Q: What surface of the target does the binder cover?

A: A mostly helical face of a manganese transport regulator from Coriobacteriia, mixing hydrophobic and charged side chains. The binder is a 91-residue minibinder. All structures and binding changes here are computed, not measured.

Q: These are the starting sequences.

Target: MLGTSGEDYIKAVLVLRTELGYCRNIDISTLLDVSKASVTRALANLSSCGLIDMVNHDVRLTPEGERLATAILEKYRFFERLLRDAGVDGRIALEEACRMEHCLSEDSFRKLLRYLGG

Binder: DEDDEDDEDDEDDEDDEDEDEENGSFSFTIKRLLFRIALEYLRSGGNSSSSEYVEKAMEELFKRFGLSPEEKEQARKLFEKLLRKKRKRRQ

Predicted starting complex, target first:
Amino acid sequence: MLGTSGEDYIKAVLVLRTELGYCRNIDISTLLDVSKASVTRALANLSSCGLIDMVNHDVRLTPEGERLATAILEKYRFFERLLRDAGVDGRIALEEACRMEHCLSEDSFRKLLRYLGG
Amino acid sequence: DEDDEDDEDDEDDEDDEDEDEENGSFSFTIKRLLFRIALEYLRSGGNSSSSEYVEKAMEELFKRFGLSPEEKEQARKLFEKLLRKKRKRRQ
């Protein structure tokens, strides 16, 4: 349902709303450096999944969308920090954290955290 | 106010669509940091103190992630693009 690309888009919506107080398609296109056509398609998919709503060109997260975007961003940050603490080079840590984020479901990530933290 | 450029954003949107076909895209973290730096610069009015913030923040980004000279130039281009897009929308 929500694939690798979709995870990047929903993270972008959360970040933009936090930084700007609003989120428009052009802001997403700018942040992610992708075409506006790609943004339109991705947002239609997110909307069909019940993760965003469009109100007067403002992209808003539904409660489920906000929960999911927050979890995805936390997952990404966790792996980046973990890899850097393990001594992985910063650039590589960013690349591999992104791949790990996209490869792990939220449920798997929560279970992994419990296992690692006790 | 009806002058908040809701209709005039169409012109800026057209510019957005004709950006290069950038393929050497950076990770989400780097793009997010560049976007944030651009916002802080614009929020501060683009004065000399804001320029010093940008220079320092960009150096930290380059150092932290080990960007090559080519990647630094690509990041600078992306930063200027972000500034241009956001500045136009606020006008």
């Amino acid at each position: 349902m929500l694939g690798t690309s979709g995870e990047d888009y929903i993270k972008a919506v959360l970040v933009l709303r936090t930084e700007l107080g609003y989120c428009r398609n052009i802001d997403i296109s700018t942040l992610l450096d992708v075409s506006k056509a790609s943004v339109t398609r991705a947002l239609a998919n997110l909307s069909s999944c019940g993760l965003i709503d469009m109100v007067n060109h403002d992209v808003r997260l539904t409660p489920e969308g906000e929960r999911l975007a927050t979890a995805i961003l936390e997952k990404y940050r966790f792996f980046e920090r973990l890899l850097r603490d393990a001594g992985v080079d910063g650039r590589i840590a960013l690349e591999e954290a992104c791949r790990m984020e996209h490869c792990l479901s939220e449920d798997s990530f929560r279970k992994l955290l419990r296992y690692l933290g006790g | 106010d009806e002058d908040d450029e809701d209709d005039e954003d169409d012109e800026d949107d057209e510019d957005d669509e004709d950006e290069d076909e950038e393929n050497g895209s950076f990770s989400f973290t780097i793009k997010r940091l560049l976007f944030r730096i651009a916002l802080e610069y614009l929020r501060s009015g683009g004065n000399s103190s804001s320029s010093e913030y940008v220079e320092k923040a960009m150096e930290e980004l380059f150092k932290r992630f080990g960007l090559s000279p080519e990647e630094k130039e690509q990041a600078r281009k992306l930063f200027e693009k972000l500034l241009r897009k956001k500045r136009k929308r606020r006008q």

Each variant carries swaps in the binder and is compared with the parent, the best design so far. What does phenylalanine 28 to tyrosine do?

A: Phe28, in the binder's first helix, packs against the target's Lys11, Ala12, Val15 and Leu32. The variant is predicted to bind far more weakly. It has no reliable pose, but this largely nonpolar site may not accommodate the added hydroxyl.

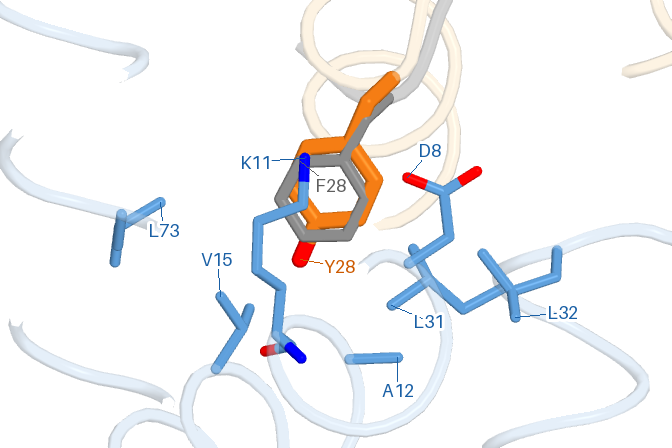
Phenylalanine 28 to tyrosine near the target's Ala12, Val15 and Leu32, with the old side chain gray, the new one orange and target residues blue. Dashes in these pictures mark polar contacts in a single prediction; only those that persist from model to model count as bonds in the text.

Q: What about glutamate 22 to glycine, arginine 64 to glutamine and phenylalanine 65 to arginine?

A: Glu22, in a loop, has no lasting contact. In the second helix, Arg64 lies near the target's similarly charged Arg84, and Phe65 rests on its Gly90 and Leu94. Predicted binding is weaker, and the placement uncertain. Trading a hydrophobic ring for a charge could be responsible, though the swaps cannot be separated.

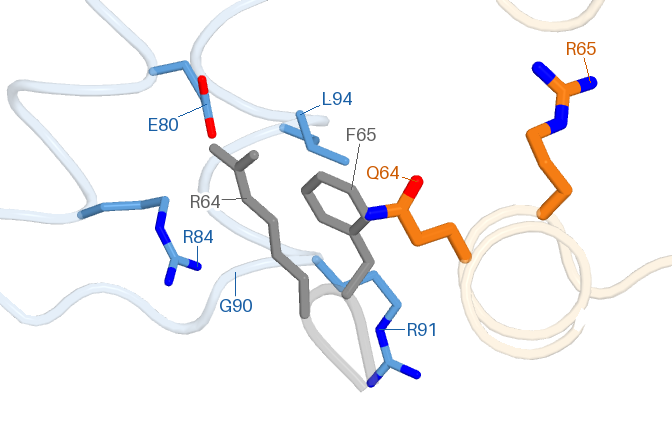
Arginine 64 to glutamine and phenylalanine 65 to arginine, overlaid on the parent's pose near the target's Arg84, Gly90 and Leu94.

Q: And phenylalanine 28 to tyrosine with leucine 39 to tyrosine and arginine 89 to tryptophan?

A: Besides Phe28's contacts, Leu39 touches the target's Leu20, while Arg89, in the third helix, meets its Arg24 and Ile26 and pairs with Asp27. This variant is expected to bind much more weakly and has no dependable pose. Tyr28 alone is already costly, so little can be inferred about the others.

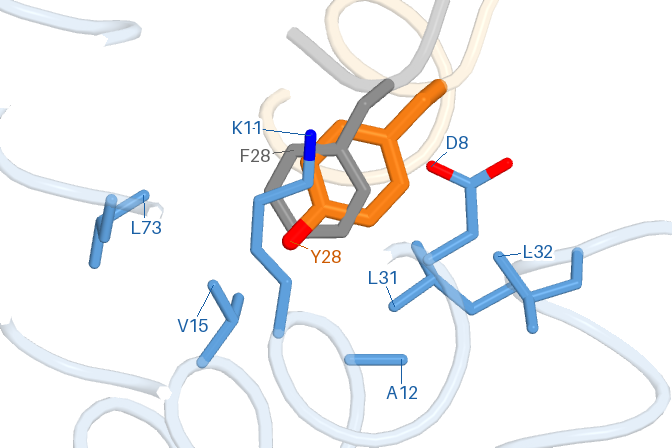
Phenylalanine 28 to tyrosine among the target's Lys11, Ala12, Val15 and Leu32.

Q: Phenylalanine 28 to glutamate?

A: This replaces the ring lying against the target's Ala12, Val15 and Leu32. Much weaker binding is predicted. The model cannot place the variant with confidence; a carboxylate is presumably hard to bury among those side chains.

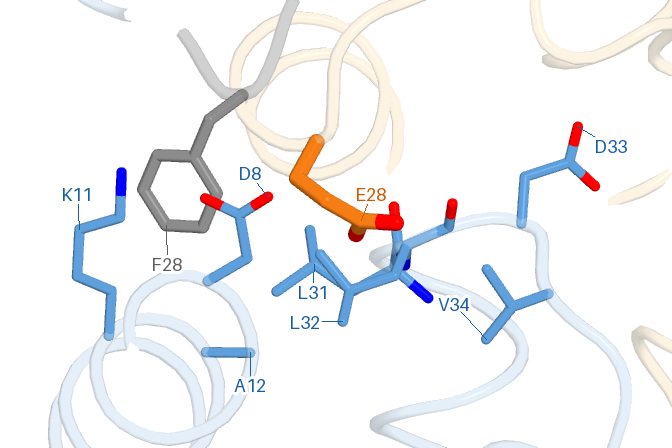
Phenylalanine 28 to glutamate, overlaid on the parent's pose near the target's Lys11, Ala12 and Leu32.

Q: How about glutamate 19 to lysine, phenylalanine 65 to tyrosine and glutamate 71 to isoleucine?

A: The binder's Glu19 has no regular partner, Phe65 covers the target's Gly90 and Leu94, and Glu71 forms a salt bridge with its Arg91. The combination is predicted to bind far more weakly, with no clear pose. Isoleucine cannot keep that bridge, but any of the swaps may contribute.

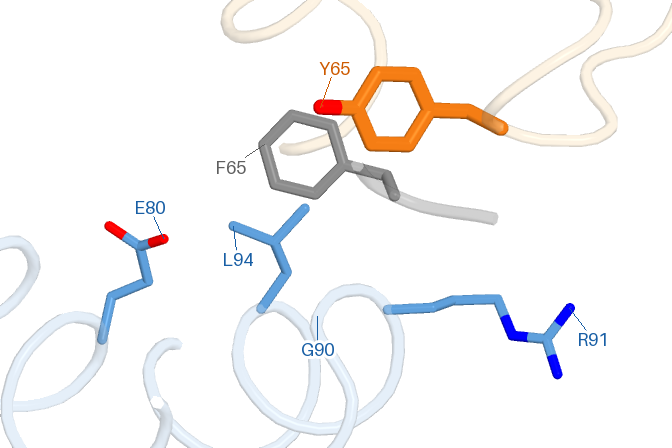
Phenylalanine 65 to tyrosine, overlaid on the parent's pose beside the target's Gly90, Arg91 and Leu94.

Q: What happens with serine 27 to asparagine?

A: Ser27, just before the first helix, touches the target's Leu94. Predicted binding is about the same. Asn27 keeps that contact and adds hydrogen bonds to the target's Tyr76 and Leu94 backbone, which may merely replace bonds to water. The parent stays.

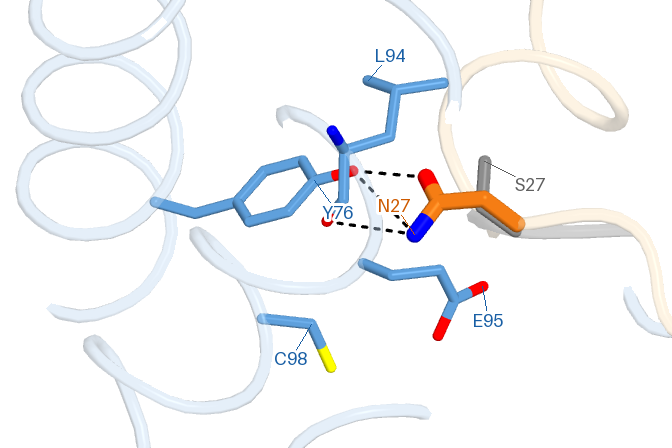
Serine 27 to asparagine beside the target's Tyr76 and Leu94.

Q: Leucine 82 to threonine?

A: Leu82, in the third helix, leans on the target's Thr30. The variant is predicted to bind more tightly and becomes the parent. Thr82 touches the same residue, so the contacts offer no clear explanation; a smaller, more polar side chain may suit that neighbour.

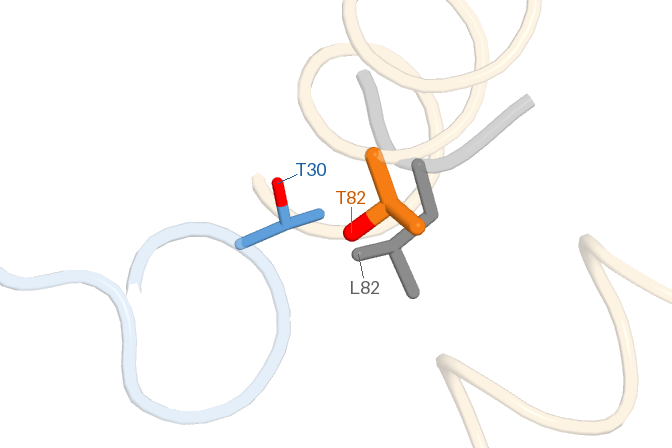
Leucine 82 to threonine next to the target's Thr30.

Q: Lysine 31 to methionine?

A: Lys31, in the first helix, packs on the target's Leu32 and hydrogen bonds to its backbone. The model predicts far weaker binding and settles on no firm pose. Methionine offers similar reach without the amino group, suggesting that the hydrogen bond or the charge matters.

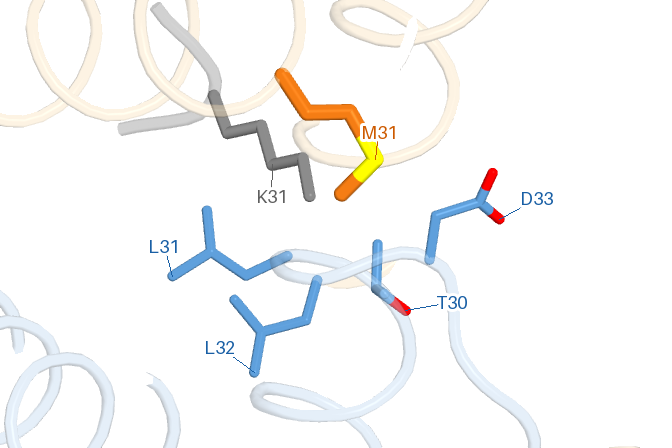
Lysine 31 to methionine near the target's Leu31, Leu32 and Asp33.

Q: And aspartate 15 to glutamate, lysine 31 to valine and lysine 81 to tyrosine?

A: Asp15 grazes the target's Ser35, Lys31 bonds to its Leu32 backbone, and Lys81 pairs with its Asp33. Binding is predicted to be much weaker, with the pose unresolved. Valine also lacks lysine's amino group, though losing the Asp33 bridge could contribute too.

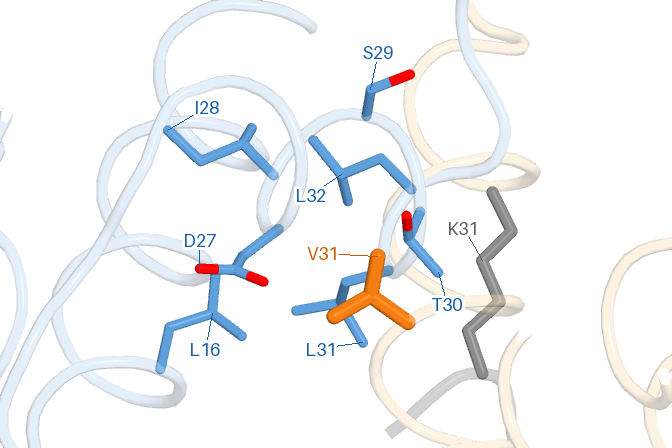
Lysine 31 to valine, overlaid on the parent's pose near the target's Thr30, Leu31 and Leu32.

Q: Glutamate 71 to tryptophan?

A: In this parent, Glu71 of the third helix only brushes the target's Arg91. The variant is expected to bind far more weakly and lacks a trustworthy pose. So faint a contact hardly explains that, although both tryptophan and the earlier isoleucine remove a negative charge near the arginine.

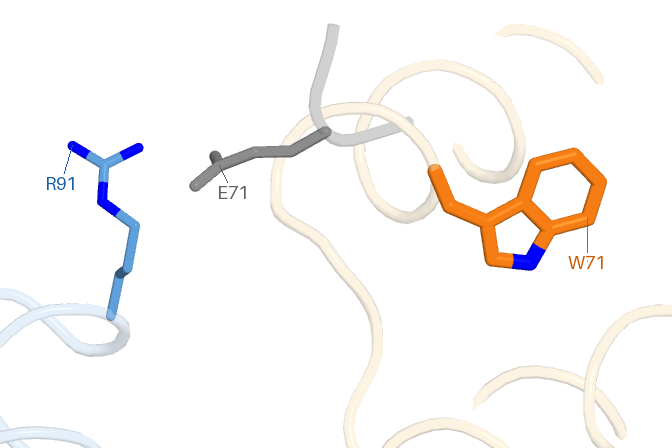
Glutamate 71 to tryptophan, overlaid on the parent's pose by the target's Arg91.

Q: What does arginine 32 to glutamate do?

A: Arg32, in the first helix, packs against the target's Val15 and, in the starting design, sits near its positive Arg77. Tighter binding is predicted, making this the new parent. Glu32 retains the Val15 contact and forms a salt bridge with Arg77, plausibly turning repulsion into attraction.

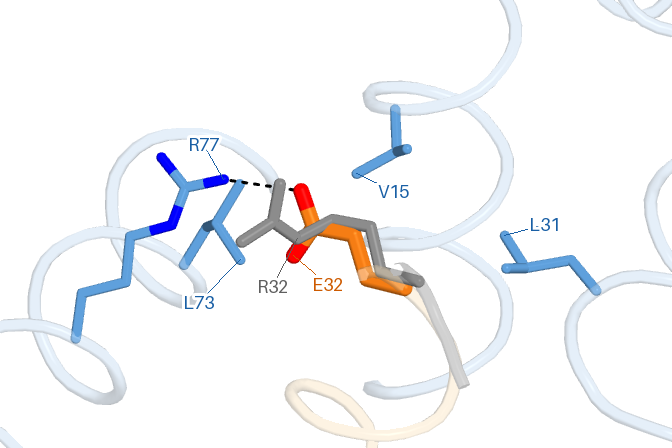
Arginine 32 to glutamate near the target's Val15 and Arg77.

Q: Glutamate 14 to aspartate?

A: Glu14 lies in the binder's acidic opening loop, without a lasting partner. Predicted binding is essentially unchanged, and the parent stays. Asp14 keeps the charge and likewise makes no stable contact.

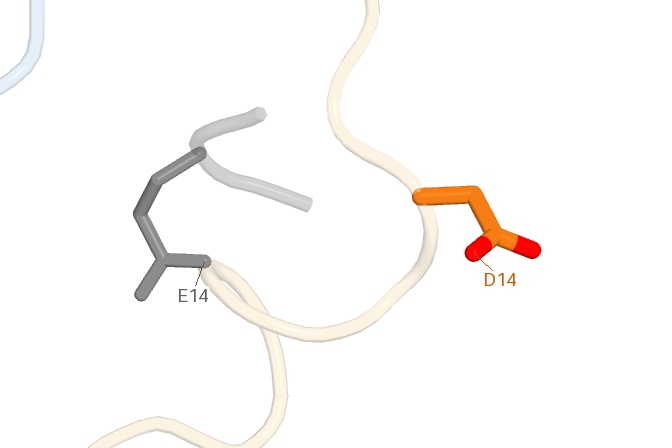
Glutamate 14 to aspartate, with the parent overlaid on the new pose and no target residue close enough to draw.

Q: Asparagine 23 to alanine?

A: Asn23, in the same loop, skims the target's Asp33. The variant is predicted to bind about as tightly as the parent and is not kept. Ala23 makes equally slight contact, so the amide probably adds little.

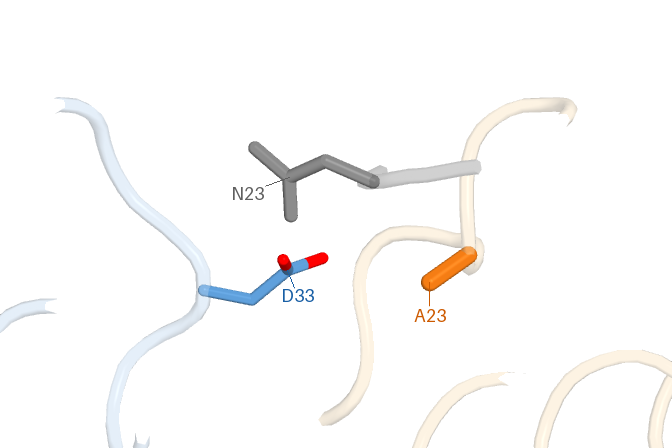
Asparagine 23 to alanine near the target's Asp33, with the parent overlaid on the new pose.

Q: Phenylalanine 28 to leucine?

A: Here Phe28 touches the target's Lys11, Ala12, Val15, Leu32 and Leu73. Predicted binding weakens sharply. Leu28 reaches only Lys11, and the binder's Arg64 loses a salt bridge to the target's Glu80. Leucine is hydrophobic but apparently too small for the site.

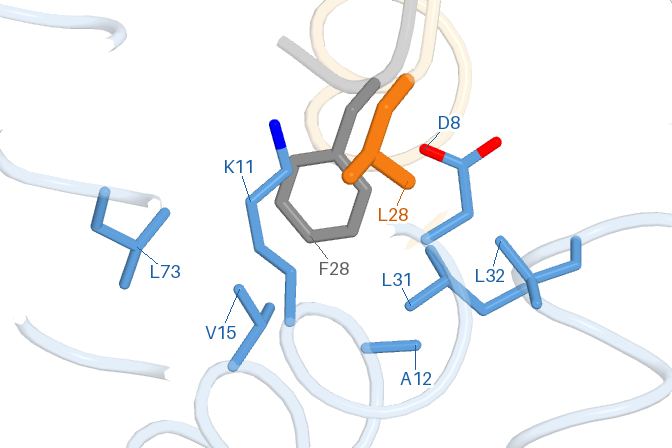
Phenylalanine 28 to leucine among the target's Lys11, Ala12, Val15, Leu32 and Leu73.

Q: What about glutamate 5 to histidine, phenylalanine 28 to lysine and arginine 64 to aspartate?

A: Glu5 has no consistent contact, Phe28 occupies the site just described, and Arg64 pairs with the target's Glu80 and touches its Arg84. The variant is predicted to bind much more weakly, with no credible placement. Losing the ring could suffice, but an aspartate near Glu80 may also be repelled.

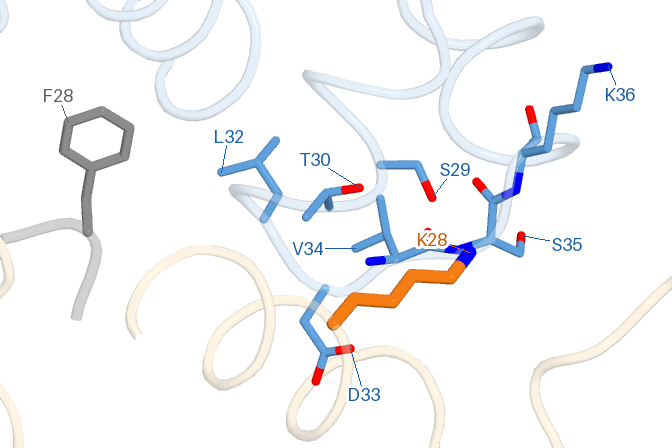
Phenylalanine 28 to lysine, overlaid on the parent's pose near the target's Leu32, Asp33 and Val34.

Q: And threonine 29 to proline, arginine 89 to histidine and arginine 90 to histidine?

A: Thr29, near the start of the first helix, rests on the target's Tyr76 and Leu94; neither arginine has a steady partner in this parent. The variant is predicted to bind more tightly, and all three swaps carry forward. The pose shifts, Pro29 additionally reaches the target's Cys98, and His89 meets its Ile26, while His90 stays free. Proline often suits a helix's first turn, but no swap can be credited individually.

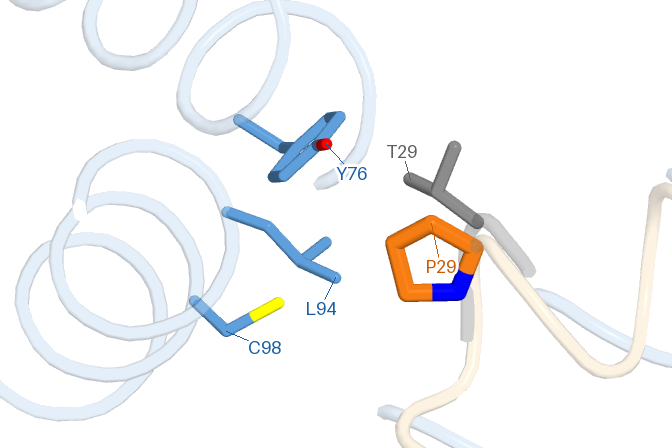
Threonine 29 to proline against the target's Tyr76, Leu94 and Cys98.

Q: Glutamate 14 to phenylalanine, aspartate 15 to serine and glutamate 17 to leucine?

A: None of these loop residues holds a stable contact in the parent. The prediction is weaker binding. Their replacements find no partners either, so contacts leave this unexplained, though the loop does lose negative charge.

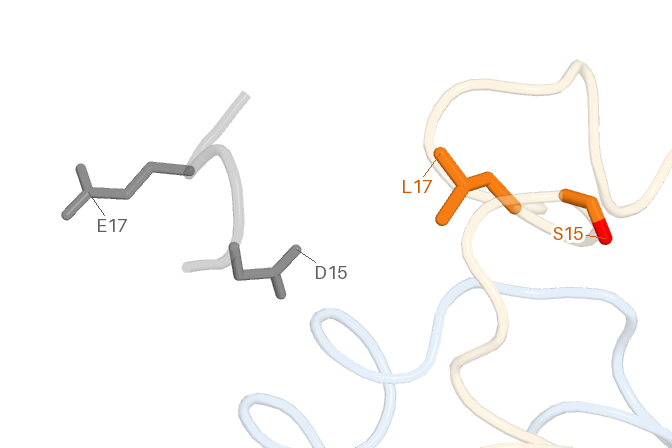
Aspartate 15 to serine and glutamate 17 to leucine, with the parent overlaid on the new pose and no target residue within drawing range.

Q: What does phenylalanine 28 to leucine do in this parent?

A: The ring now contacts the target's Asp8, Lys11, Ala12, Val15 and Leu32. Again, far weaker binding is predicted. Leu28 keeps only Asp8 and Leu32, and the binder's Glu32 comes away from Val15, consistent with an underfilled site.

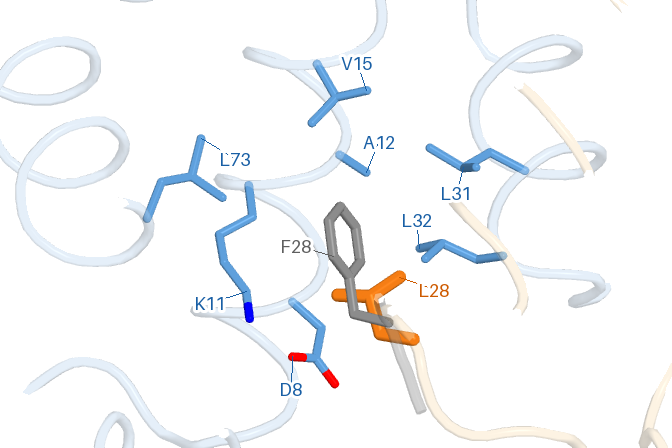
Phenylalanine 28 to leucine near the target's Asp8, Ala12, Val15 and Leu32.

Q: Aspartate 20 to glutamate?

A: Asp20, in the opening loop, has no persistent contact here. The variant is predicted to bind much more weakly. The pose shifts, yet the binder's Glu20 gains no partner, so the contacts do not account for the loss.

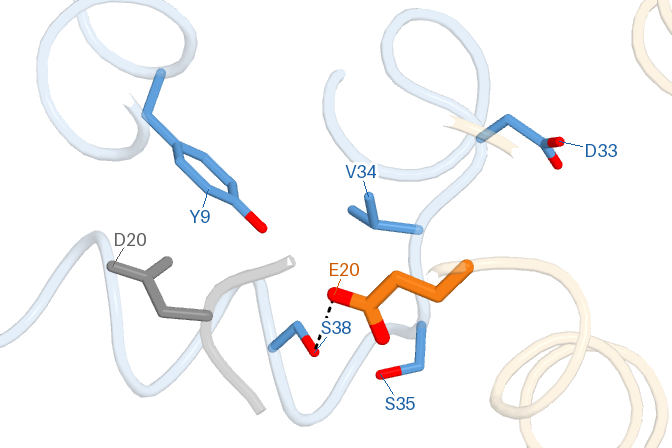
Aspartate 20 to glutamate near the target's Asp33, Val34 and Ser35, with the parent overlaid on the new pose.

Q: Which design is best overall?

A: The one combining Pro29, Glu32, Thr82, His89 and His90. It has a confidently modelled interface and is predicted to bind far more tightly than the starting design.

Final binder: DEDDEDDEDDEDDEDDEDEDEENGSFSFPIKELLFRIALEYLRSGGNSSSSEYVEKAMEELFKRFGLSPEEKEQARKLFEKTLRKKRKHHQ

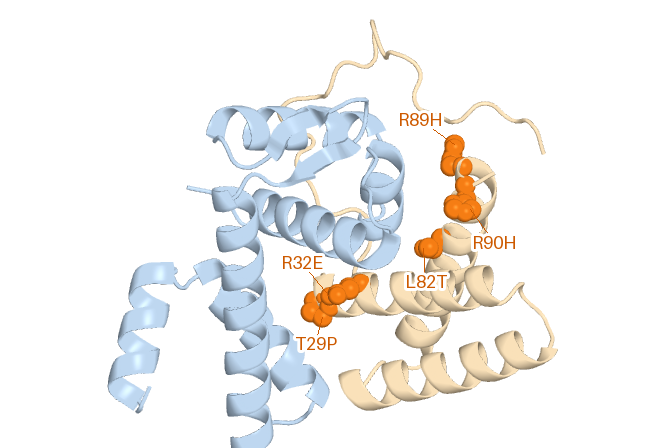
The final complex, with the target pale blue, the binder pale orange and side chains that differ from the start as orange spheres.

Q: What does this target want from a binder?

A: The predictions favor phenylalanine at binder position 28, against the target's Ala12, Val15 and Leu32, and lysine at 31, bonding to the Leu32 backbone. Around them, the binder's Pro29, Ile30 and Phe65 cover the target's Leu94, while Phe35 and Leu39 pack against its Leu16, Leu31 and Leu20. Threonine is preferred to leucine at 82, and glutamate to arginine at 32, although the bridge to the target's Arg77 is absent from the final pose.

Complementary charges complete the modelled interface: the binder's Arg36 and Arg43 pair with the target's Glu19, Arg64 with Glu80, Glu71 with Arg91, Lys81 with Asp33, and Lys86 with Asp27. Most are not tested individually.

The predictions argue against smaller, hydroxyl-bearing or charged replacements for Phe28, and against nonpolar ones for Lys31 or Glu71. They also favor leaving Asp20 alone and treating the acidic loop cautiously, since even swaps without lasting contacts can weaken predicted binding.